The target is a DUF1488 family protein from Hyphomicrobiales.

Target sequence: MPLEAIDCEVVREMNGFSFAMRVAGTQQTVRVFVADDALEADDQAEEEELRSQFESDRGALEAVASEKYCRGRVAADGVVAISLSDVTRFIE

Starting minibinder sequence: SAEEKRQRKYKRRFNLLAAQLRHTKSPAKKVEFLRQIYELLEEIRKDDPEFFKGFLSDEIWDFLESEQARYAGGEGFSFAEMRRRYVN

Predicted structure:
């Protein structure tokens, strides 16, 4: 089942942003974590720039999270983690 | 290197658009994402033609052509023509 966007708080964590998405057709939510390295920013980017990049790409990152969730690529703690490899992988 | 970083940014931009294209159920949004992908490919071609030639596999070109045929046949751009003209 795909994930759907919901209006929730985006939390800044040590090296990324986390937020919730809803499992389509259910009341269940899953946590999505987008690592800083998945964002288009320089190595020295501060939180404000990283948050701006996250908001700019949010819809696309949510689509990546949904695809990853549908393929069962969920961490042991139930989090869907999005890193650089997830956003640079080619379709094959 | 600066070249590798630039190429990675192109790959990232393409993969994000492709994910959005696959994710949306809206035919109108499919058209919008296909157009944005076409524009990105044009940008890459003009900036780095040699990198562009190997940027997408045949499978990905086939996917884009199929998606265009299904959703965007009358939109004034053609992945098949771009592929034929610049990739062989």
């Amino acid at each position: 089942m795909p994930l759907e966007a919901i209006d929730c708080e985006v939390v800044r964590e040590m090296n990324g942003f986390s937020f919730a998405m809803r499992v389509a057709g259910t009341q269940q939510t899953v946590r999505v974590f987008v690592a800083d390295d998945a964002l288009e920013a320089d190595d020295q980017a501060e939180e404000e720039e990283l948050r701006s990049q996250f908001e700019s790409d949010r819809g696309a990152l949510e689509a990546v999270a949904s695809e990853k969730y549908c393929r069962g690529r969920v961490a042991a703690d139930g989090v869907v983690a999005i890193s650089l490899s997830d956003v640079t992988r080619f379709i094959e | 290197s600066a070249e590798e970083k630039r190429q990675r940014k192109y790959k990232r931009r393409f993969n994000l658009l492709a994910a959005q294209l696959r994710h949306t159920k809206s035919p109108a949004k499919k058209v919008e994402f296909l157009r944005q992908i076409y524009e990105l490919l044009e940008e890459i071609r003009k900036d780095d033609p040699e990198f562009f030639k190997g940027f997408l596999s045949d499978e990905i070109w086939d996917f884009l052509e199929s998606e265009q045929a299904r959703y965007a046949g009358g939109e004034g751009f053609s992945f098949a023509e771009m592929r034929r003209r610049y990739v062989n």

All structures here, and all verdicts on whether an edit helps, harms or maintains binding, come from computation rather than measurement.

## Round 1: position 16

Leu16 to Ile, in the binder's first helix, is predicted to impair binding severely. Leucine rests against the target's Asp57, Ala60 and Val87, while the isoleucine variant cannot be placed reliably on the target. The two side chains are equal in size, so shape probably matters here. Leu16 stays.

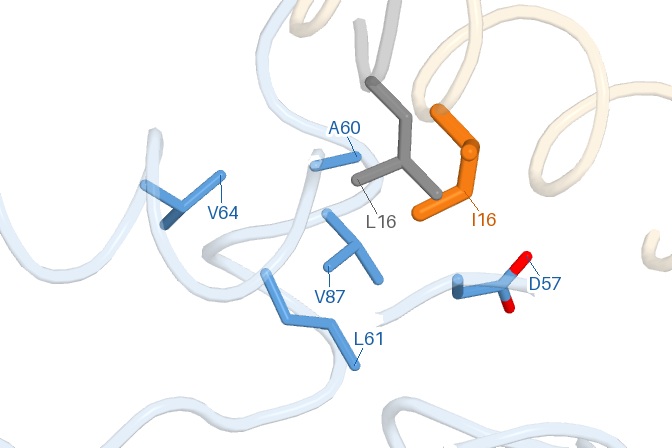
Leu16 to Ile, with the old side chain in gray, the new one in orange, and target residues including Asp57, Ala60 and Val87 in blue. Each close-up shows one of several predicted models, with close polar atoms joined by dashes; some don't hold up in repeat predictions, and the text doesn't count them.

## Round 2: positions 11 and 23

Together, Lys11 to Tyr and His23 to Ala, both in the first helix, are predicted to improve binding. Lys11 grazes the target's Val87 and Phe90, and tyrosine similarly grazes Val87 and Thr88. Alanine gives up most of histidine's contact with target Ala63. These contacts do not explain the gain, and neither edit can be credited alone. Both carry forward.

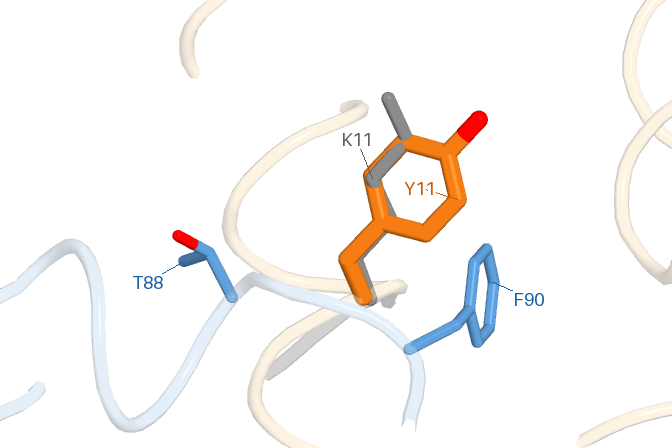
Lys11 to Tyr, beside target Thr88 and Phe90.

## Round 3: position 12

Arg12 to Lys is predicted to impair binding greatly. From the first helix, arginine forms salt bridges with the target's Glu40 and Asp57, hydrogen-bonds to the Ala38 backbone, and lies against Leu39 and Val87. Lysine keeps the charge but yields no dependable complex, suggesting that arginine's broad, branched tip is needed to engage these partners together. Arg12 remains.

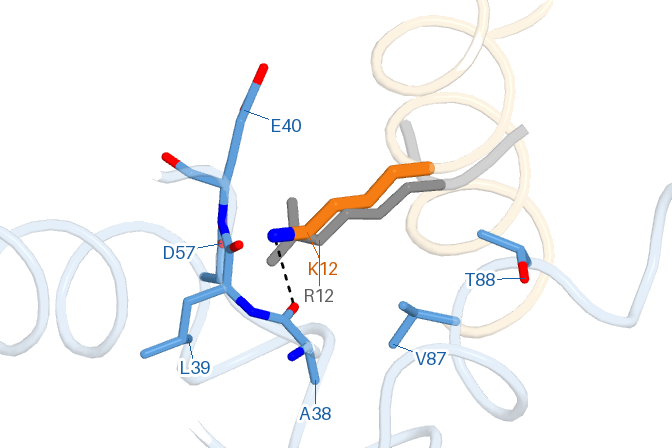
Arg12 to Lys, among target Ala38, Glu40 and Asp57.

## Round 4: position 11

Tyr11 to Arg leaves predicted binding about the same. Arginine settles against the target's Thr88 and Phe90, where tyrosine only brushes Val87 and Thr88. The fuller contact brings no clear benefit, and the best design so far keeps Tyr11.

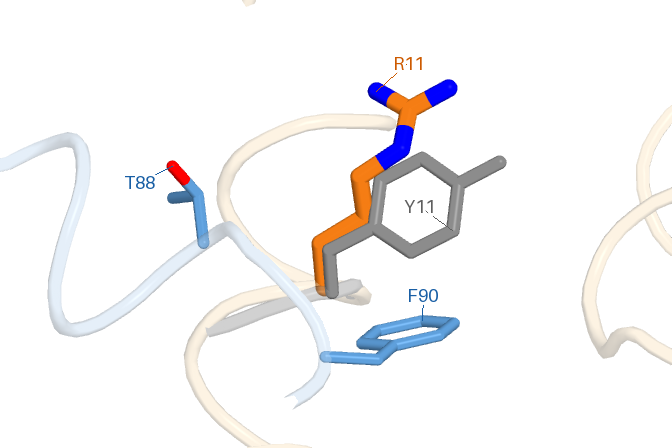
Tyr11 to Arg, with target Thr88 and Phe90.

## Round 5: position 15

With Asn15 to Val, in the first helix, binding is predicted to improve. Asparagine hydrogen-bonds to the backbone of the target's Val87 and Thr88. Valine loses those bonds but lies along the whole stretch from Val87 to Phe90, which may prefer a compact nonpolar partner. Binder Arg8 also gains contact with target Thr88, and binder Ala19 with target Ala63 and Val64. Val15 is adopted.

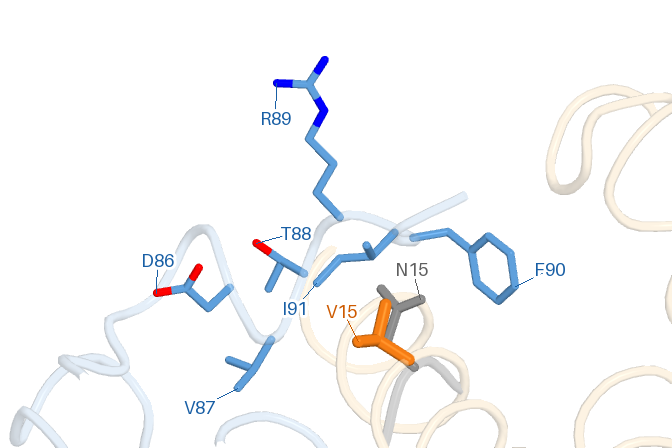
Asn15 to Val, alongside target residues Asp86 through Ile91.

## Round 6: positions 11 and 22

Combining Tyr11 to Phe with Arg22 to Asn is predicted to impair binding sharply. Phenylalanine preserves tyrosine's contact with target Thr88. Near the end of the first helix, asparagine loses arginine's salt bridge to target Glu67 and finds no lasting partner. That loss is a plausible cause, though the pairing cannot establish it. Neither edit is kept.

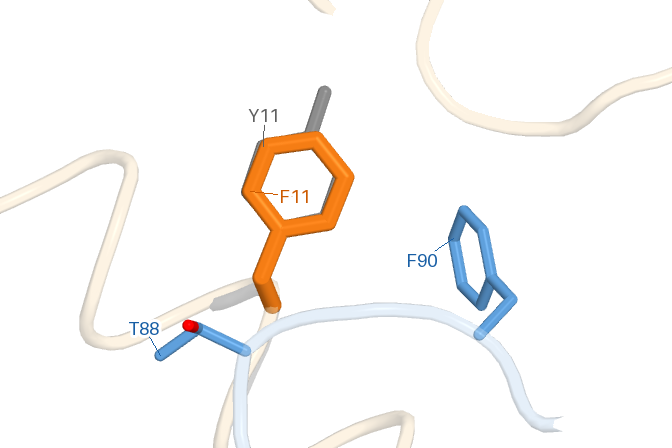
Tyr11 to Phe, near target Thr88 and Phe90.

## Round 7: positions 11 and 60

Tyr11 to Arg plus Ile60 to Glu, in the fourth helix, makes little difference to predicted binding. Arginine keeps the contact with target Thr88 and adds a hydrogen bond to its backbone, while glutamate meets target Phe90 as isoleucine does. The contacts that binder Arg8 and Ala19 gained in round 5 disappear. The edits could be neutral or could cancel out, and both are set aside.

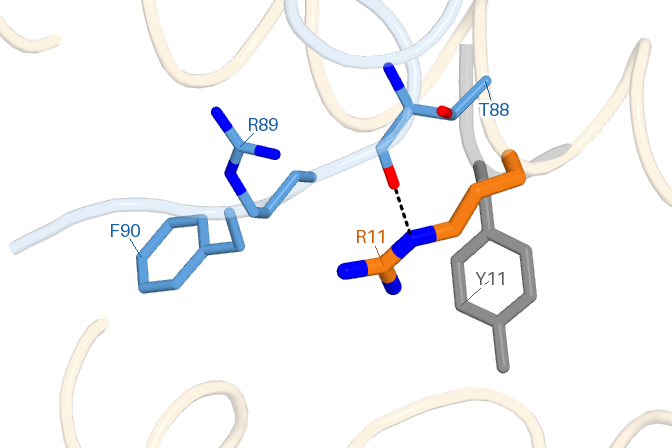
Tyr11 to Arg, facing target Thr88, Arg89 and Phe90.

## Round 8: positions 20 and 63

Gln20 to Ser and Phe63 to Tyr are jointly predicted to impair binding severely. Beforehand, Gln20 in the first helix leans on target Ala60, and Phe63 in the fourth has no consistent target contact. The variant's placement is too uncertain to assign contacts. Its location makes position 20 the likelier cause, but the effects are not separated. Both edits are dropped.

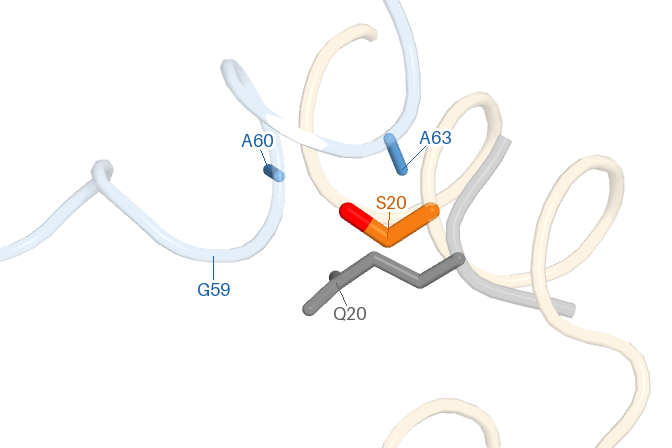
Gln20 to Ser, near target Gly59, Ala60 and Ala63.

## Round 9: position 11

Tyr11 to Arg, now made alone on the Val15 design, is predicted to improve binding. Tyrosine contacts only target Thr88, whereas arginine reaches Phe90 too, although binder Ala19 loses touch with target Val64. Arginine has the same partners in round 4 without a gain, so its benefit seems to depend on Val15, one helical turn away. The result also suggests that Glu60 offsets that benefit in round 7. Arg11 joins the best design so far.

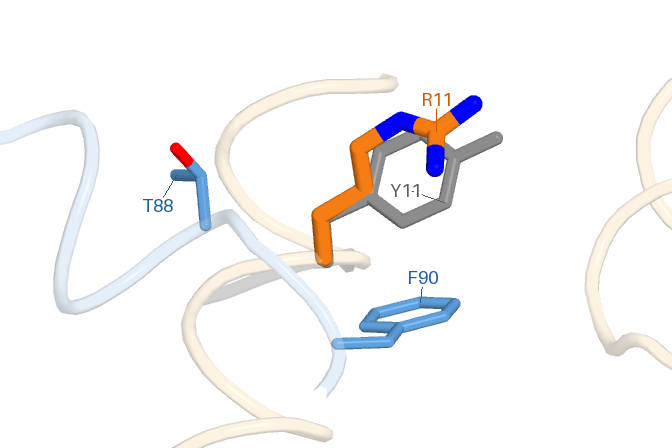
Tyr11 to Arg, next to target Thr88 and Phe90.

## Round 10: position 60

Predicted binding holds steady with Ile60 to Met. Isoleucine sits against the target's Phe90 and Glu92, while methionine only skims Ile91, and binder Ala19 regains target Val64. This part of the interface appears to tolerate a more flexible nonpolar side chain. Ile60 is retained.

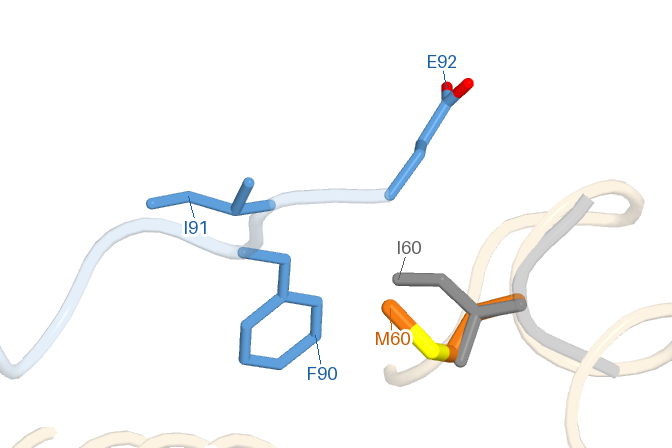
Ile60 to Met, with target Phe90, Ile91 and Glu92.

## Round 11: position 16

Leu16 to His is predicted to impair binding greatly. Leucine's fit against the target's Asp57, Ala60 and Val87 gives way to an uncertain arrangement of the two chains. A flat, polar ring is probably a poor substitute beside those alanine and valine side chains. The edit is discarded.

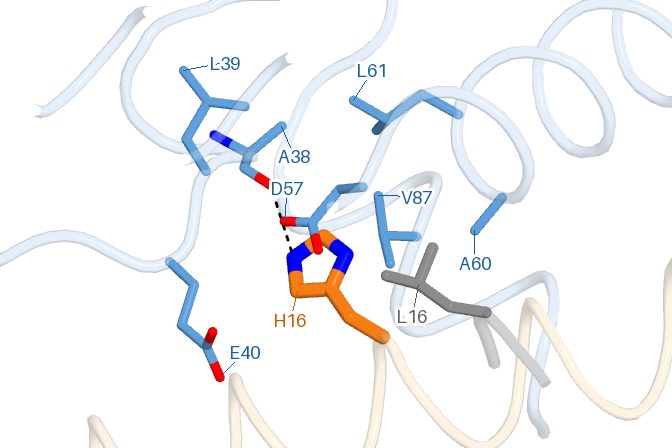
Leu16 to His, among target residues including Asp57, Ala60 and Val87.

## Round 12: position 22

Changing Arg22 to Leu is predicted to impair binding. The salt bridge to target Glu67 is traded for contact with target Phe90. That ring also gains binder Ala18 but loses binder Arg11, Phe55 and Leu56. New contacts from binder Ala19 and Ala23 to target Val64 and Ala63, respectively, apparently do not compensate. As in round 6, the charge pair looks valuable, and Arg22 stays.

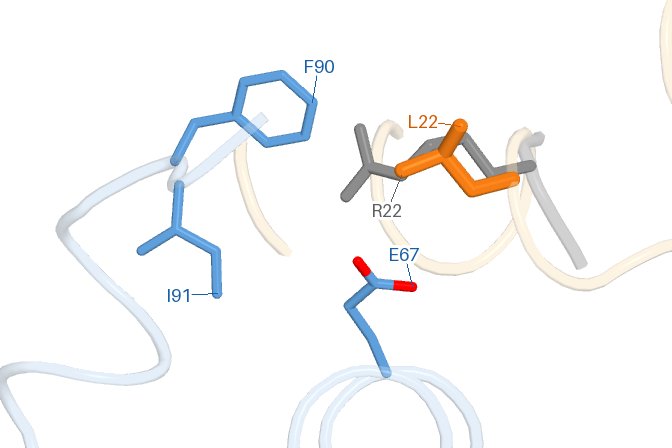
Arg22 to Leu, with target Glu67, Phe90 and Ile91.

## Round 13: position 16

Leu16 to Tyr is predicted to impair binding by a wide margin. No trustworthy interface replaces the one in which leucine meets the target's Asp57, Ala60 and Val87. Tyrosine may be too bulky, but the isoleucine and histidine results point more broadly to a need for leucine's shape. Leu16 is kept.

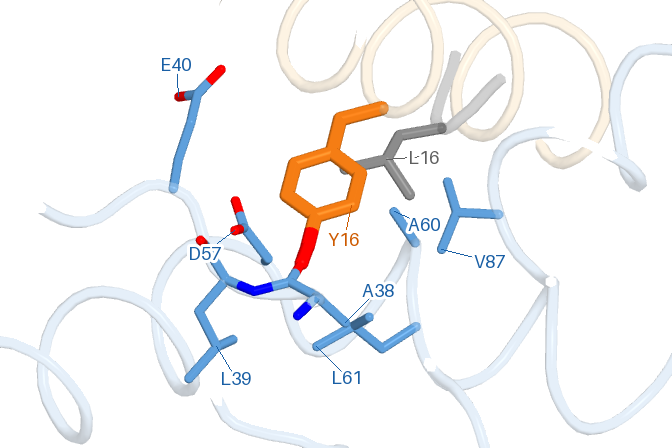
Leu16 to Tyr, with target Leu39, Asp57, Ala60 and Val87.

## Round 14: position 20

Gln20 to Ile is predicted to impair binding sharply. Glutamine contacts target Ala60, but with isoleucine the binder has no well-defined position on the target. That modest original contact does not explain so large an effect. Gln20 remains.

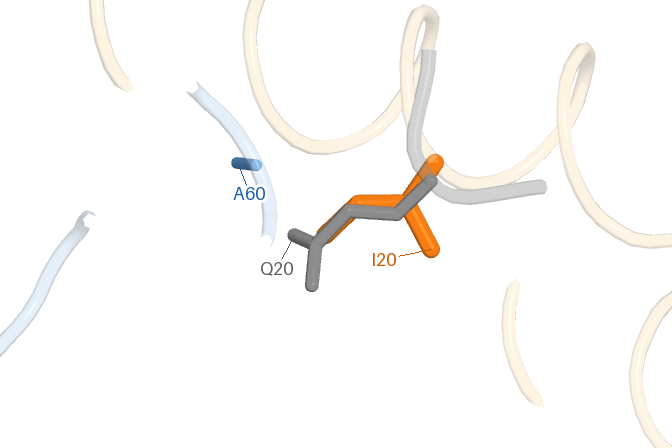
Gln20 to Ile, beside target Ala60.

## Round 15: position 20

With Gln20 to Val, predicted binding is severely impaired. The complex again becomes uncertain, leaving no clear counterpart to glutamine's contact with target Ala60. Valine, isoleucine and the serine of round 8 are all shorter than glutamine and generally less suited to a helix, so reach or helix stability may matter. The edit is not taken up.

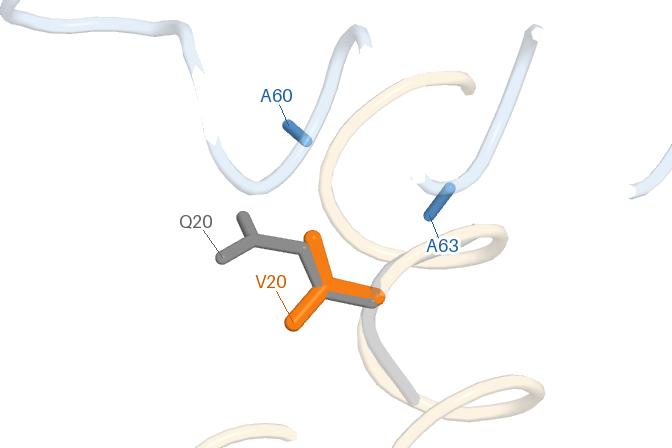
Gln20 to Val, overlaid on the earlier design's pose, near target Ala60 and Ala63.

## Round 16: position 57

Ser57 to Tyr, in the loop before the fourth helix, leaves predicted binding essentially unchanged. A hydrogen bond to target Glu92 is exchanged for a glancing contact with target Phe90, which suggests the bond is dispensable. The best design so far retains Ser57.

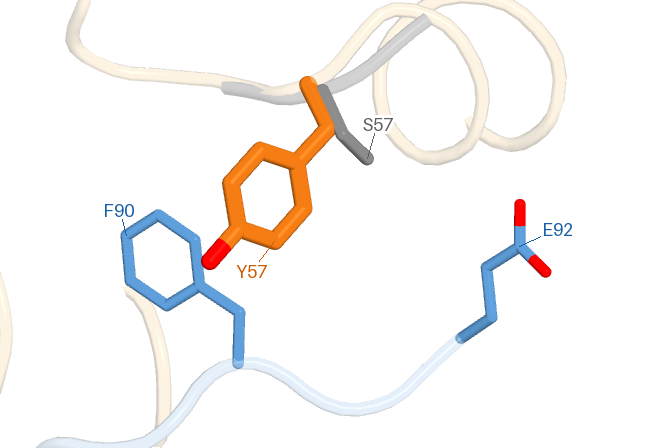
Ser57 to Tyr, near target Phe90 and Glu92.

## Round 17: positions 11 and 12

Made together, Arg11 to Ile and Arg12 to Glu are predicted to impair binding greatly. Arg11 normally meets the target's Thr88 and Phe90, and Arg12 bridges its Glu40 and Asp57, but the variant gives no reliable complex. Glutamate would plausibly repel those acidic residues, although Ile11 may contribute too. Both arginines stay.

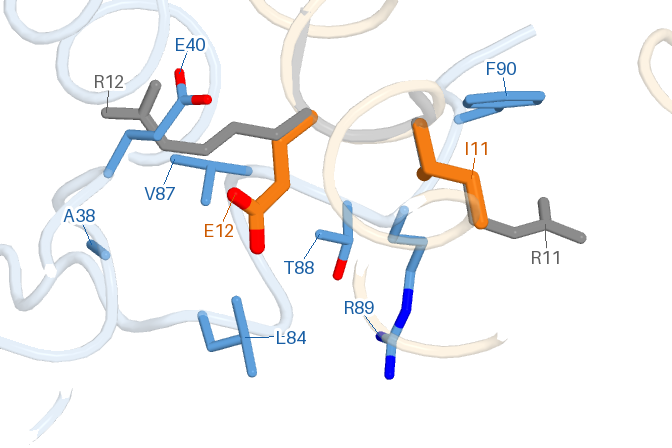
Arg11 to Ile and Arg12 to Glu, overlaid on the earlier design's pose, with target Glu40, Val87, Thr88 and Phe90.

## Round 18: position 12

Arg12 to Phe is predicted to impair binding severely. Phenylalanine can supply neither the salt bridges to the target's Glu40 and Asp57 nor the hydrogen bond to its Ala38 backbone, which likely explains why no convincing interface emerges. Arg12 is retained.

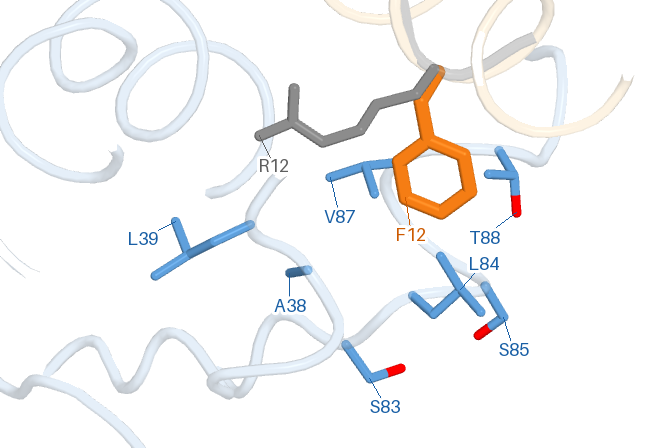
Arg12 to Phe, overlaid on the earlier design's pose, near target Ala38, Leu39, Leu84 and Val87.

## What the predictions favor

The best design overall comes from round 9 and carries Lys11 to Arg, Asn15 to Val and His23 to Ala. Its predicted binding is greatly improved over the start, and its interface is modelled with confidence.

Final sequence: SAEEKRQRKYRRRFVLLAAQLRATKSPAKKVEFLRQIYELLEEIRKDDPEFFKGFLSDEIWDFLESEQARYAGGEGFSFAEMRRRYVN

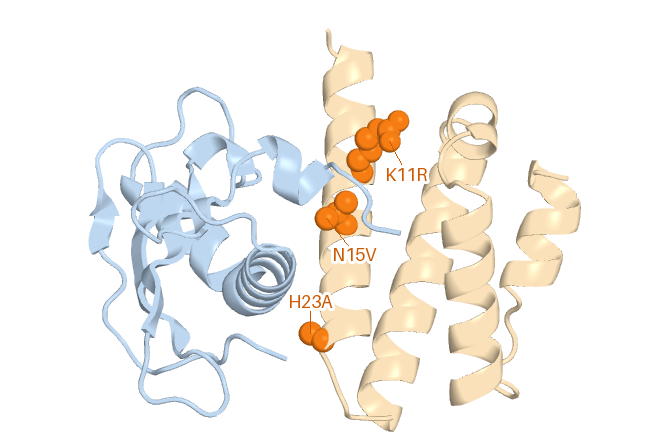
The final complex, with the target in pale blue, the binder in pale orange, and side chains that differ from the start as orange spheres.

The predictions favor an interface carried by the binder's first helix. They call for Arg12 to engage the target's Glu40, Asp57 and Ala38 backbone, Leu16 to fit against its Asp57, Ala60 and Val87, Gln20 to sit beside its Ala60, and Arg22 to pair with its Glu67. Along the target's Val87 to Phe90 stretch, they prefer a compact nonpolar valine at binder position 15 and, with that in place, arginine at 11. Ala23 contacts target Met1, but its separate value is untested.

Binder positions 57 and 60, near the target's C-terminus, look more forgiving, accepting tyrosine and methionine respectively without predicted gain. The edits to avoid are those that remove the charge at 22, shorten the side chain at 20, or replace Arg12 or Leu16, even with relatives as close as lysine and isoleucine.